# Residue replacements in a nanobody against a bacterial restriction endonuclease

Target, a bacterial restriction endonuclease: MLLQQDVLEDIEIALQRLSNLATFWDGKKSILELKTANYNWRQMEWWSFYFEYLCFQKLREHFQIPGDRFGRVKTASFDLKRNINWDLKAKAIKSDDHRSILNDMSAIQRSIEQYGAHGLIIGLCDVEYNDNNRTFQTWHEQLKGGKSKYEIERLQRTSISRYRKTRADLLEILFLVINRENEQFLEIYHQGRNSNGQPRPPKYMLNYDEIDRFLVKELRYSDSE

Starting nanobody, numbered sequentially along the chain: QVQLVESGGGLVQAGGSLRLSCAASGRVKSIRYMGWFRQAPGKEREFVAAISRLFGSTYYADSVKGRFTISRDNAKNTVYLQMNSLKPEDTAVYYCAAIDRWVTSDRLNEVDYWGQGTQVTVSS

Modelled complex:
């Protein structure tokens, strides 16, 4: 893949800034950091938002962070901007789903039209399901100002907890570039209809079995552990 | 950096079954794909099956689809090849393989590490 120098420059800066991330994430500590930052701390998938938060903290001196990312509603189409637009994504490796839903297809197409390429920074995470007694879930619900511990446990005692990712390990970061040559290898995610009957806008979807078609650089943390 | 040790080879009658195992050791966290190749006498080594270590996607040569099943146990860093409905044409030395890079499915022959091989013989 022949790449623009501007794209390579963005990647090299991000590579250097992200080389020293903490890779061992405790769920409670991470949620409390997100809460202090007012960034998606209520979300069940805390590890994916924690990856985004860490990237914002490391990259903000070199990348623009468009919109009001720390308010109630996301107000920007893309996560980061330097020479091109970049989206952040975290992916759990133990998922049965070998795909990630990306941004709106039209947004990615406009990004490529405007800058010649669109970037993805993907954190591959090994997440652990180990909250068998639901103490992590109960703690998080109470932190949100929700129901009492008794009420939370009563409502949830009959279901298997998928919420119970209590730790995560960041194994590596992938730098992917989408351009006019390789866009054809993305899949399209079609959604149903809105409540008003109109079709929802389609999104692109990344198939991790085809990741070599987009991969420019990787940063591996895991082999020294 | 990565060592691969095969086991489970042997002699079996046509129509029979055999299960191969391959245990990986060393820098196993770097492995992206594990799989099996085979080499019959006088022939080149050919792809049989592979599995993505991180995501579990499976890939098969046309000659073995429906008869062979690859699976994994990541806790033991081991992959298995269940070979059913064996034919004399399946007779070969079977090699475990590992790839420590991301590749597209049509490049699974770009192997980084090989095992020493285990003989499978299918008698008529």
């Amino acid at each position: 893949m022949l790449l623009q120098q501007d794209v390579l420059e963005d990647i090299e800066i991000a590579l250097q800034r992200l080389s020293n991330l903490a890779t061992f994430w405790d769920g409670k500590k991470s949620i409390l950091e997100l809460k202090t930052a007012n960034y998606n701390w209520r979300q069940m998938e805390w590890w994916s938002f924690y990856f985004e938060y860490l990237c914002f903290q490391k990259l903000r001196e070199h990348f623009q962070i468009p919109g009001d990312r720390f308010g109630r509603v996301k107000t920007a189409s893309f996560d980061l901007k330097r020479n091109i637009n970049w989206d952040l994504k975290a992916k759990a490796i133990k998922s049965d789903d070998h795909r990630s839903i990306l941004n709106d297809m039209s947004a990615i197409q406009r990004s490529i039209e405007q800058y010649g390429a669109h970037g993805l920074i993907i954190g591959l995470c090994d997440v652990e399901y180990n909250d068998n007694n639901r103490t992590f879930q109960t703690w998080h619900e109470q932190l949100k100002g929700g129901k009492s511990k008794y009420e939370i446990e009563r409502l949830q005692r009959t279901s298997i907890s998928r919420y119970r990712k209590t730790r995560a390990d960041l194994l590596e970061i992938l730098f992917l570039v989408i351009n006019r040559e390789n866009e054809q290898f993305l899949e399209i995610y079609h959604q149903g209809r809105n409540s008003n009957g109109q079709p929802r806008p389609p999104k692109y979807m990344l198939n991790y079995d085809e990741i070599d078609r987009f991969l420019v650089k990787e940063l591996r943390y895991s082999d020294s552990e | 950096q990565v060592q691969l040790v095969e086991s489970g080879g042997g002699l079996v009658q046509a129509g029979g079954s055999l299960r191969l195992s391959c245990a990986a050791s060393g820098r196993v966290k770097s492995i992206r794909y594990m799989g099996w190749f085979r080499q019959a006498p006088g022939k080149e080594r050919e792809f049989v099956a592979a599995i993505s270590r991180l995501f579990g996607s499976t890939y098969y040569a046309d000659s073995v689809k429906g008869r062979f099943t690859i699976s994994r146990d990541n806790a033991k860093n081991t992959v298995y090849l269940q070979m059913n409905s064996l034919k004399p044409e399946d007779t070969a030395v079977y090699y475990c393989a590992a790839i420590d890079r991301w590749v597209t499915s049509d490049r699974l022959n770009e192997v980084d590490y090989w095992g020493q091989g285990t003989q499978v013989t299918v008698s008529s």

All structures and binding outcomes here were computed predictions, with no experiments behind them.

1. With R101->S + S105->F in the binder's CDR3, the modelled interface deteriorated, and the starting design remained the parent sequence. R101 had lacked a steady partner, and serine only grazed target R220. S105 had brushed target E210, whereas phenylalanine found no lasting contact, possibly leaving a hydrophobic ring exposed beside an acidic surface.

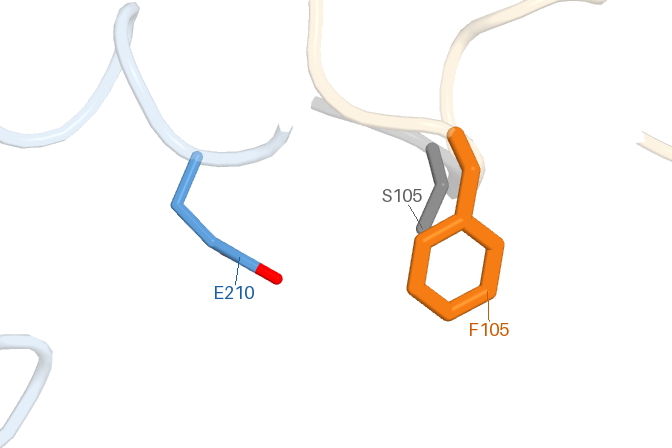
S105->F near target E210, with the old side chain gray, the new one orange and the target blue. These views use one predicted model apiece and draw its polar contacts as dashes; some don't hold up in repeat predictions, and the text doesn't count them.

2. F55->L + W102->R was predicted to diminish binding greatly. In the parent, F55 of CDR2 lay against target K91, H98 and Y208, while W102 of CDR3 covered target L124, I211 and L215 and hydrogen-bonded to target E218. The candidate could not be placed reliably. Removing both aromatic groups and bringing a charge to a hydrophobic patch probably explained this.

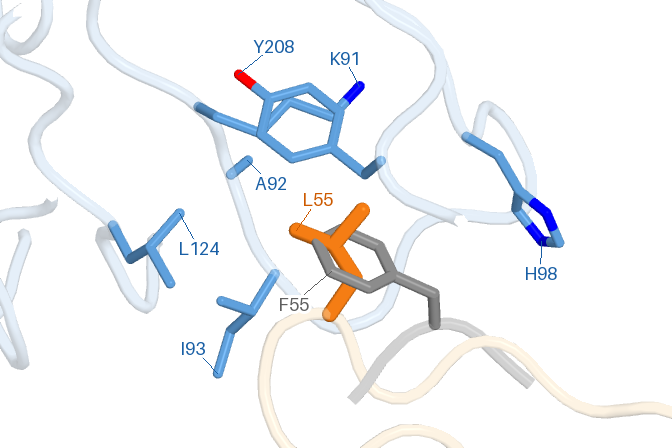
F55->L among target K91, I93, H98 and Y208.

3. Computed binding went down sharply with F55->V + S57->Y in CDR2, and no dependable binding orientation emerged. Valine was probably too short to reproduce the packing of F55. Tyrosine may also have been too bulky where S57 had hydrogen-bonded to target loop residues H98 and D209.

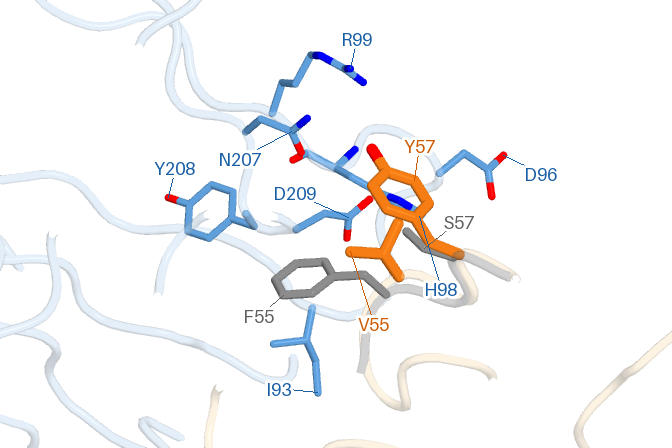
F55->V + S57->Y laid onto the parent's pose, near target H98, Y208 and D209.

4. With L54->F + T104->S, the modelled interface improved, and this candidate became the parent sequence. In CDR2, L54 had barely reached target I93 and L124, but phenylalanine packed against both and against target L171, apparently filling this hydrophobic site better. In CDR3, serine exchanged threonine's packing against target R213 for glancing contacts, while binder D106 gained a salt bridge to that arginine. Binder Y59 and W102 added hydrogen bonds to target D209 and E172, respectively. Neither replacement could be credited alone.

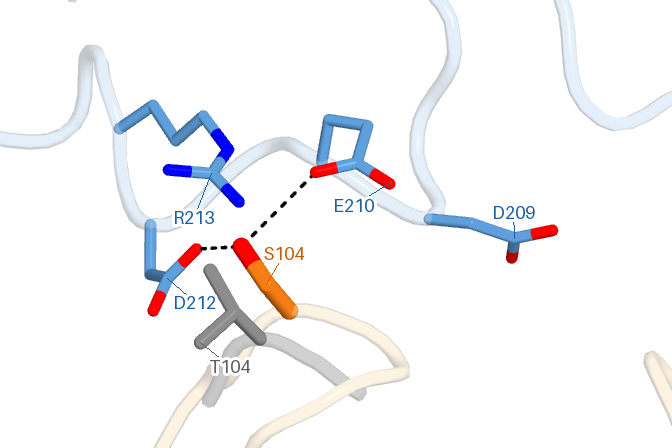
T104->S beside target D209, E210, D212 and R213.

5. The modelled interaction got much weaker with R32->G + D106->T, leaving no trustworthy arrangement of the complex. In the parent, R32 of CDR1 formed a salt bridge with target strand residue E172 and rested against target R220 despite their like charges. D106 of CDR3 paired with R213 in a target helix. Losing both charge pairs was the likely cause.

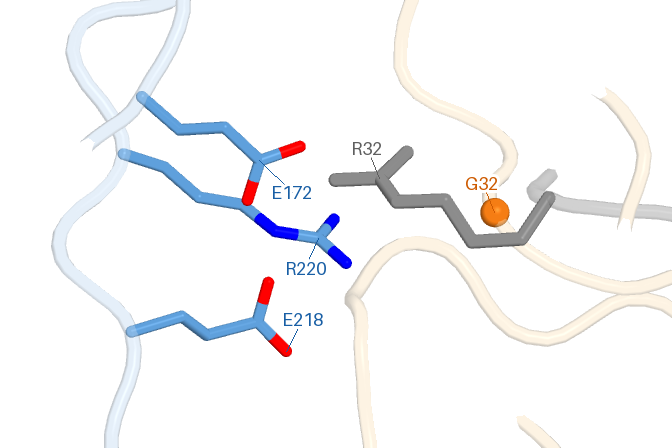
R32->G near target E172, E218 and R220.

6. K29->S + S104->H left computed binding about the same, and the parent was kept. Binder position 29 skimmed target S222 with either side chain. Histidine went beyond the light contacts of S104, hydrogen-bonding to target D212 and packing against it and target R213. However, binder F55 and S57 lost hydrogen bonds to target H98, as did binder W102 to target E172, perhaps cancelling the gain.

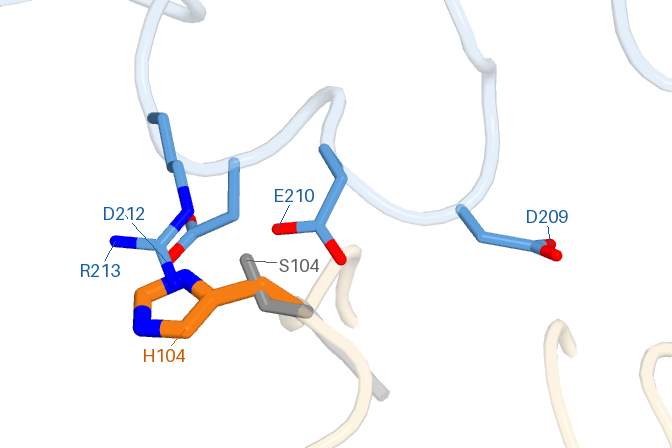
S104->H beside target D209, E210, D212 and R213.

7. S30->Q + F55->L was predicted to diminish binding. In CDR1, S30 had made a backbone hydrogen bond to target R220, which glutamine merely brushed. Of the target residues that F55 had packed against (K91, I93, H98 and Y208), leucine retained only Y208. Binder F54 also lost its packing against target L124, and binder S57 its hydrogen bond to target D209, suggesting that the ring at 55 helped seat CDR2.

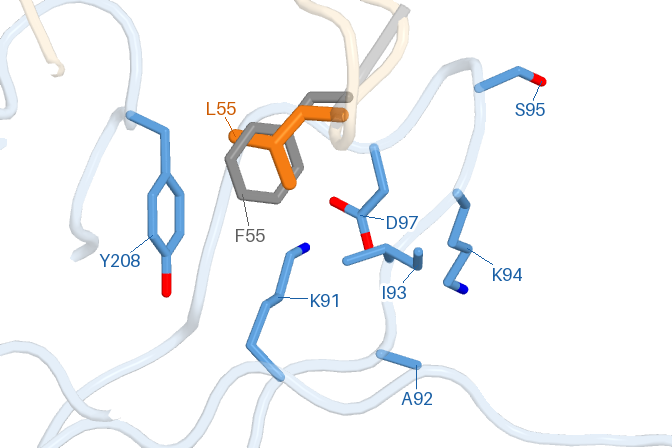
F55->L near target K91, I93 and Y208.

8. The modelled interface deteriorated with F54->W + W102->H. Tryptophan at 54 kept target I93 and L171 but lost target L124, so the larger ring brought no extra reach. Histidine at 102 kept target I211 and L215 but lost the packing against target L124, E172 and L174 and the hydrogen bonds to target E172 and E218. It was probably too small to span this site.

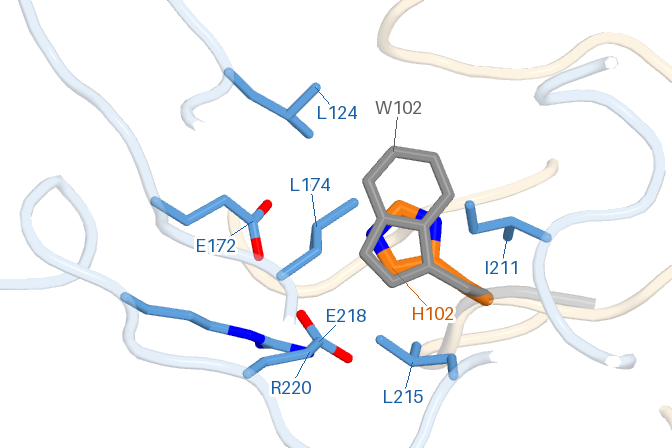
W102->H among target L124, E172, L174, I211, L215 and E218.

9. With R101->Y + S104->R in CDR3, computed binding went down steeply, and the candidate had no credible placement. R101 had only grazed target R220, and S104 had lightly touched target D209, E210, D212 and R213, so lost contacts explained little. The new side chains may have crowded the interface or reshaped the loop.

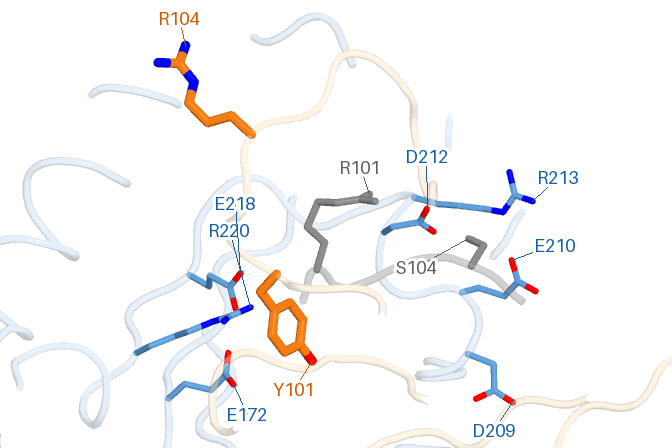
R101->Y + S104->R laid onto the parent's pose, near target D209, D212, R213 and R220.

10. R32->Y + F54->L made the modelled interaction far weaker, with no reliable docking. Tyrosine could not reproduce the salt bridge from R32 to target E172, and leucine removed the ring that had covered target I93, L124 and L171. Because the starting design had docked with L54, the loss of R32 probably contributed, although it was not isolated.

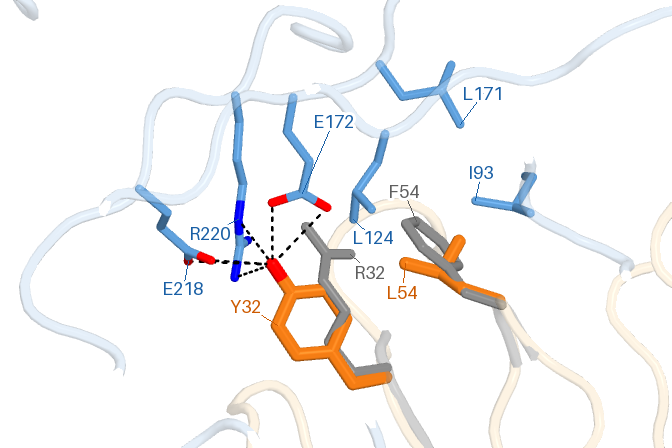
R32->Y + F54->L near target I93, L124, L171, E172 and R220.

11. W102->Y + S104->G was predicted to boost binding, and both replacements entered the parent sequence. Tyrosine kept tryptophan's hydrogen bond to target E172 and its packing against target L174, I211 and L215, and now packed against target E218 instead of hydrogen-bonding to it. It gave up target L124, which binder F55 picked up while losing contacts with target K91 and H98. Glycine, like serine, hardly touched the target and may instead have helped CDR3 settle. The two contributions could not be separated.

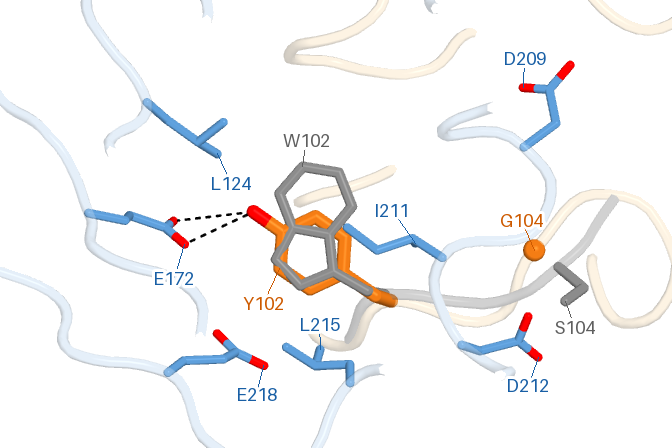
W102->Y + S104->G near target L124, E172, I211, D212 and L215.

12. Computed binding went down with S30->R + V103->I. Arginine simply preserved serine's backbone hydrogen bond to target R220, and isoleucine, like valine, made only faint contact around target D212. Binder G104 gained a backbone hydrogen bond to that aspartate, but binder D106 lost its salt bridge to target R213, plausibly the costlier change.

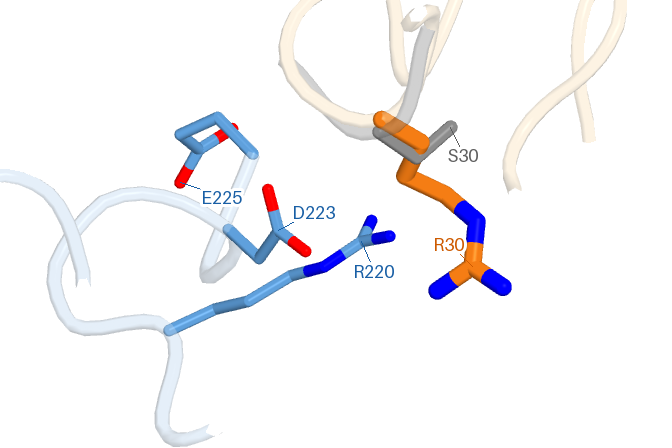
S30->R beside target R220, D223 and E225.

13. The modelled interaction got weaker with K29->R + G104->S. Arginine retained lysine's packing against target E225 and added target S222, while binder R27 lost its hold on target E225. Serine made a backbone hydrogen bond to target D212, which glycine had only brushed. These exchanges did not clearly explain the decline.

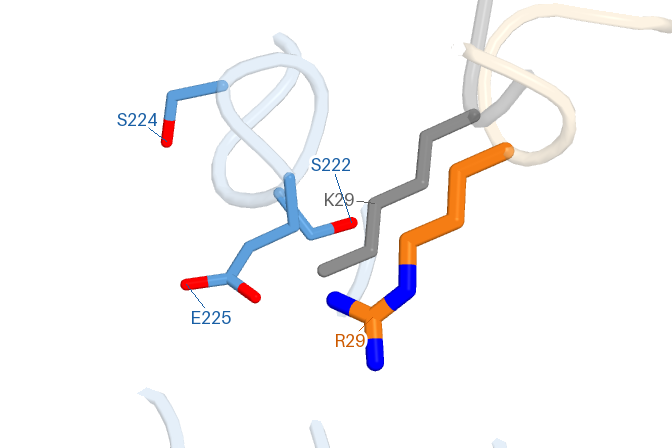
K29->R beside target S222, S224 and E225.

14. With F54->L + Y102->W, the modelled interface deteriorated severely, and the binder shifted on the target. Leucine made only glancing contacts in place of phenylalanine's packing. Tryptophan left tyrosine's site and made a backbone hydrogen bond to target D212, while binder R32 switched its salt bridge from target E172 to D212. This candidate differed from the starting design only by G104, suggesting that glycine's value depended on the residues at 54 and 102.

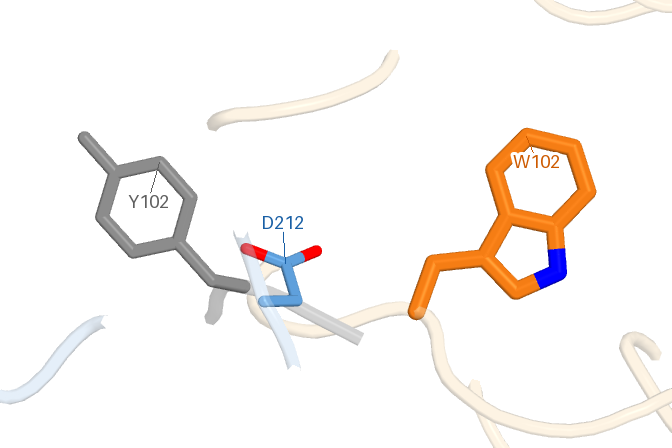
Y102->W near target D212, with the parent laid onto the candidate's pose.

15. Computed binding was essentially unchanged by K29->R + S30->R, so the parent was retained. Position 29 traded packing against target E225 for a salt bridge to target D223 and packing against target S224. Position 30 traded its backbone hydrogen bond to target R220 for a salt bridge to target E225. Charge pairs at this probably flexible, exposed chain end seemed to add little.

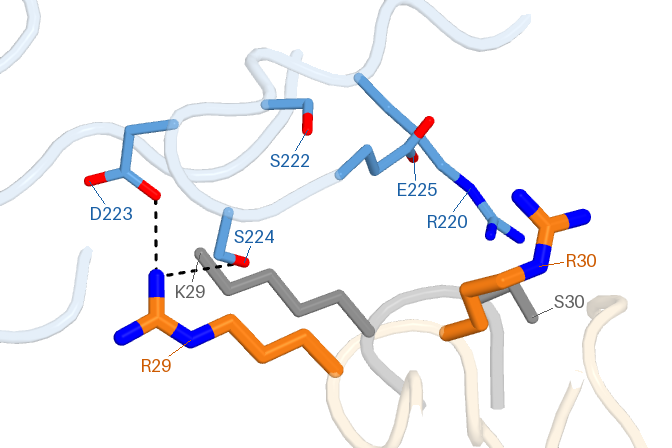
K29->R + S30->R near target R220, D223, S224 and E225.

The best design was candidate 11, which carried L54->F + W102->Y + T104->G relative to the start. Its modelled interface improved on the original and was predicted with moderate confidence.

Final sequence: QVQLVESGGGLVQAGGSLRLSCAASGRVKSIRYMGWFRQAPGKEREFVAAISRFFGSTYYADSVKGRFTISRDNAKNTVYLQMNSLKPEDTAVYYCAAIDRYVGSDRLNEVDYWGQGTQVTVSS

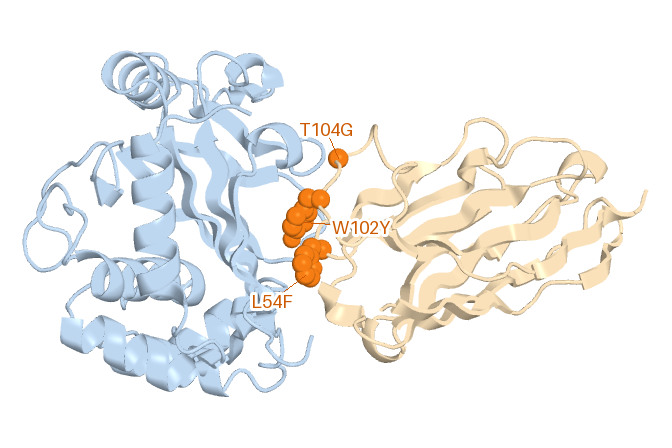
The final complex, with the target pale blue, the binder pale orange and side chains that differ from the start as orange spheres.

For this target, the predictions favored an aromatic core of well-matched size. Binder F54 covered target I93, L124 and L171, and binder F55 met target L124, Y208 and I211. Binder Y102 combined packing against target L174, I211 and L215 with a hydrogen bond to target E172. Around this core, they favored complementary charges, with binder R32, D106 and R107 pairing with target E172, R213 and D212, respectively. The best model also had hydrogen bonds from binder S57 and Y59 to target D209, backbone hydrogen bonds linking binder S30 and D100 to target R220, and a small residue at binder position 104.

Because replacements came in pairs, individual effects remained inferences. Within that limit, the predictions argued against aliphatic residues at binder positions 54 and 55, histidine or arginine at 102, and loss of the salt bridges at 32 and 106. They showed no advantage in extra arginines at 29, 30 or 104, even with acidic target residues nearby.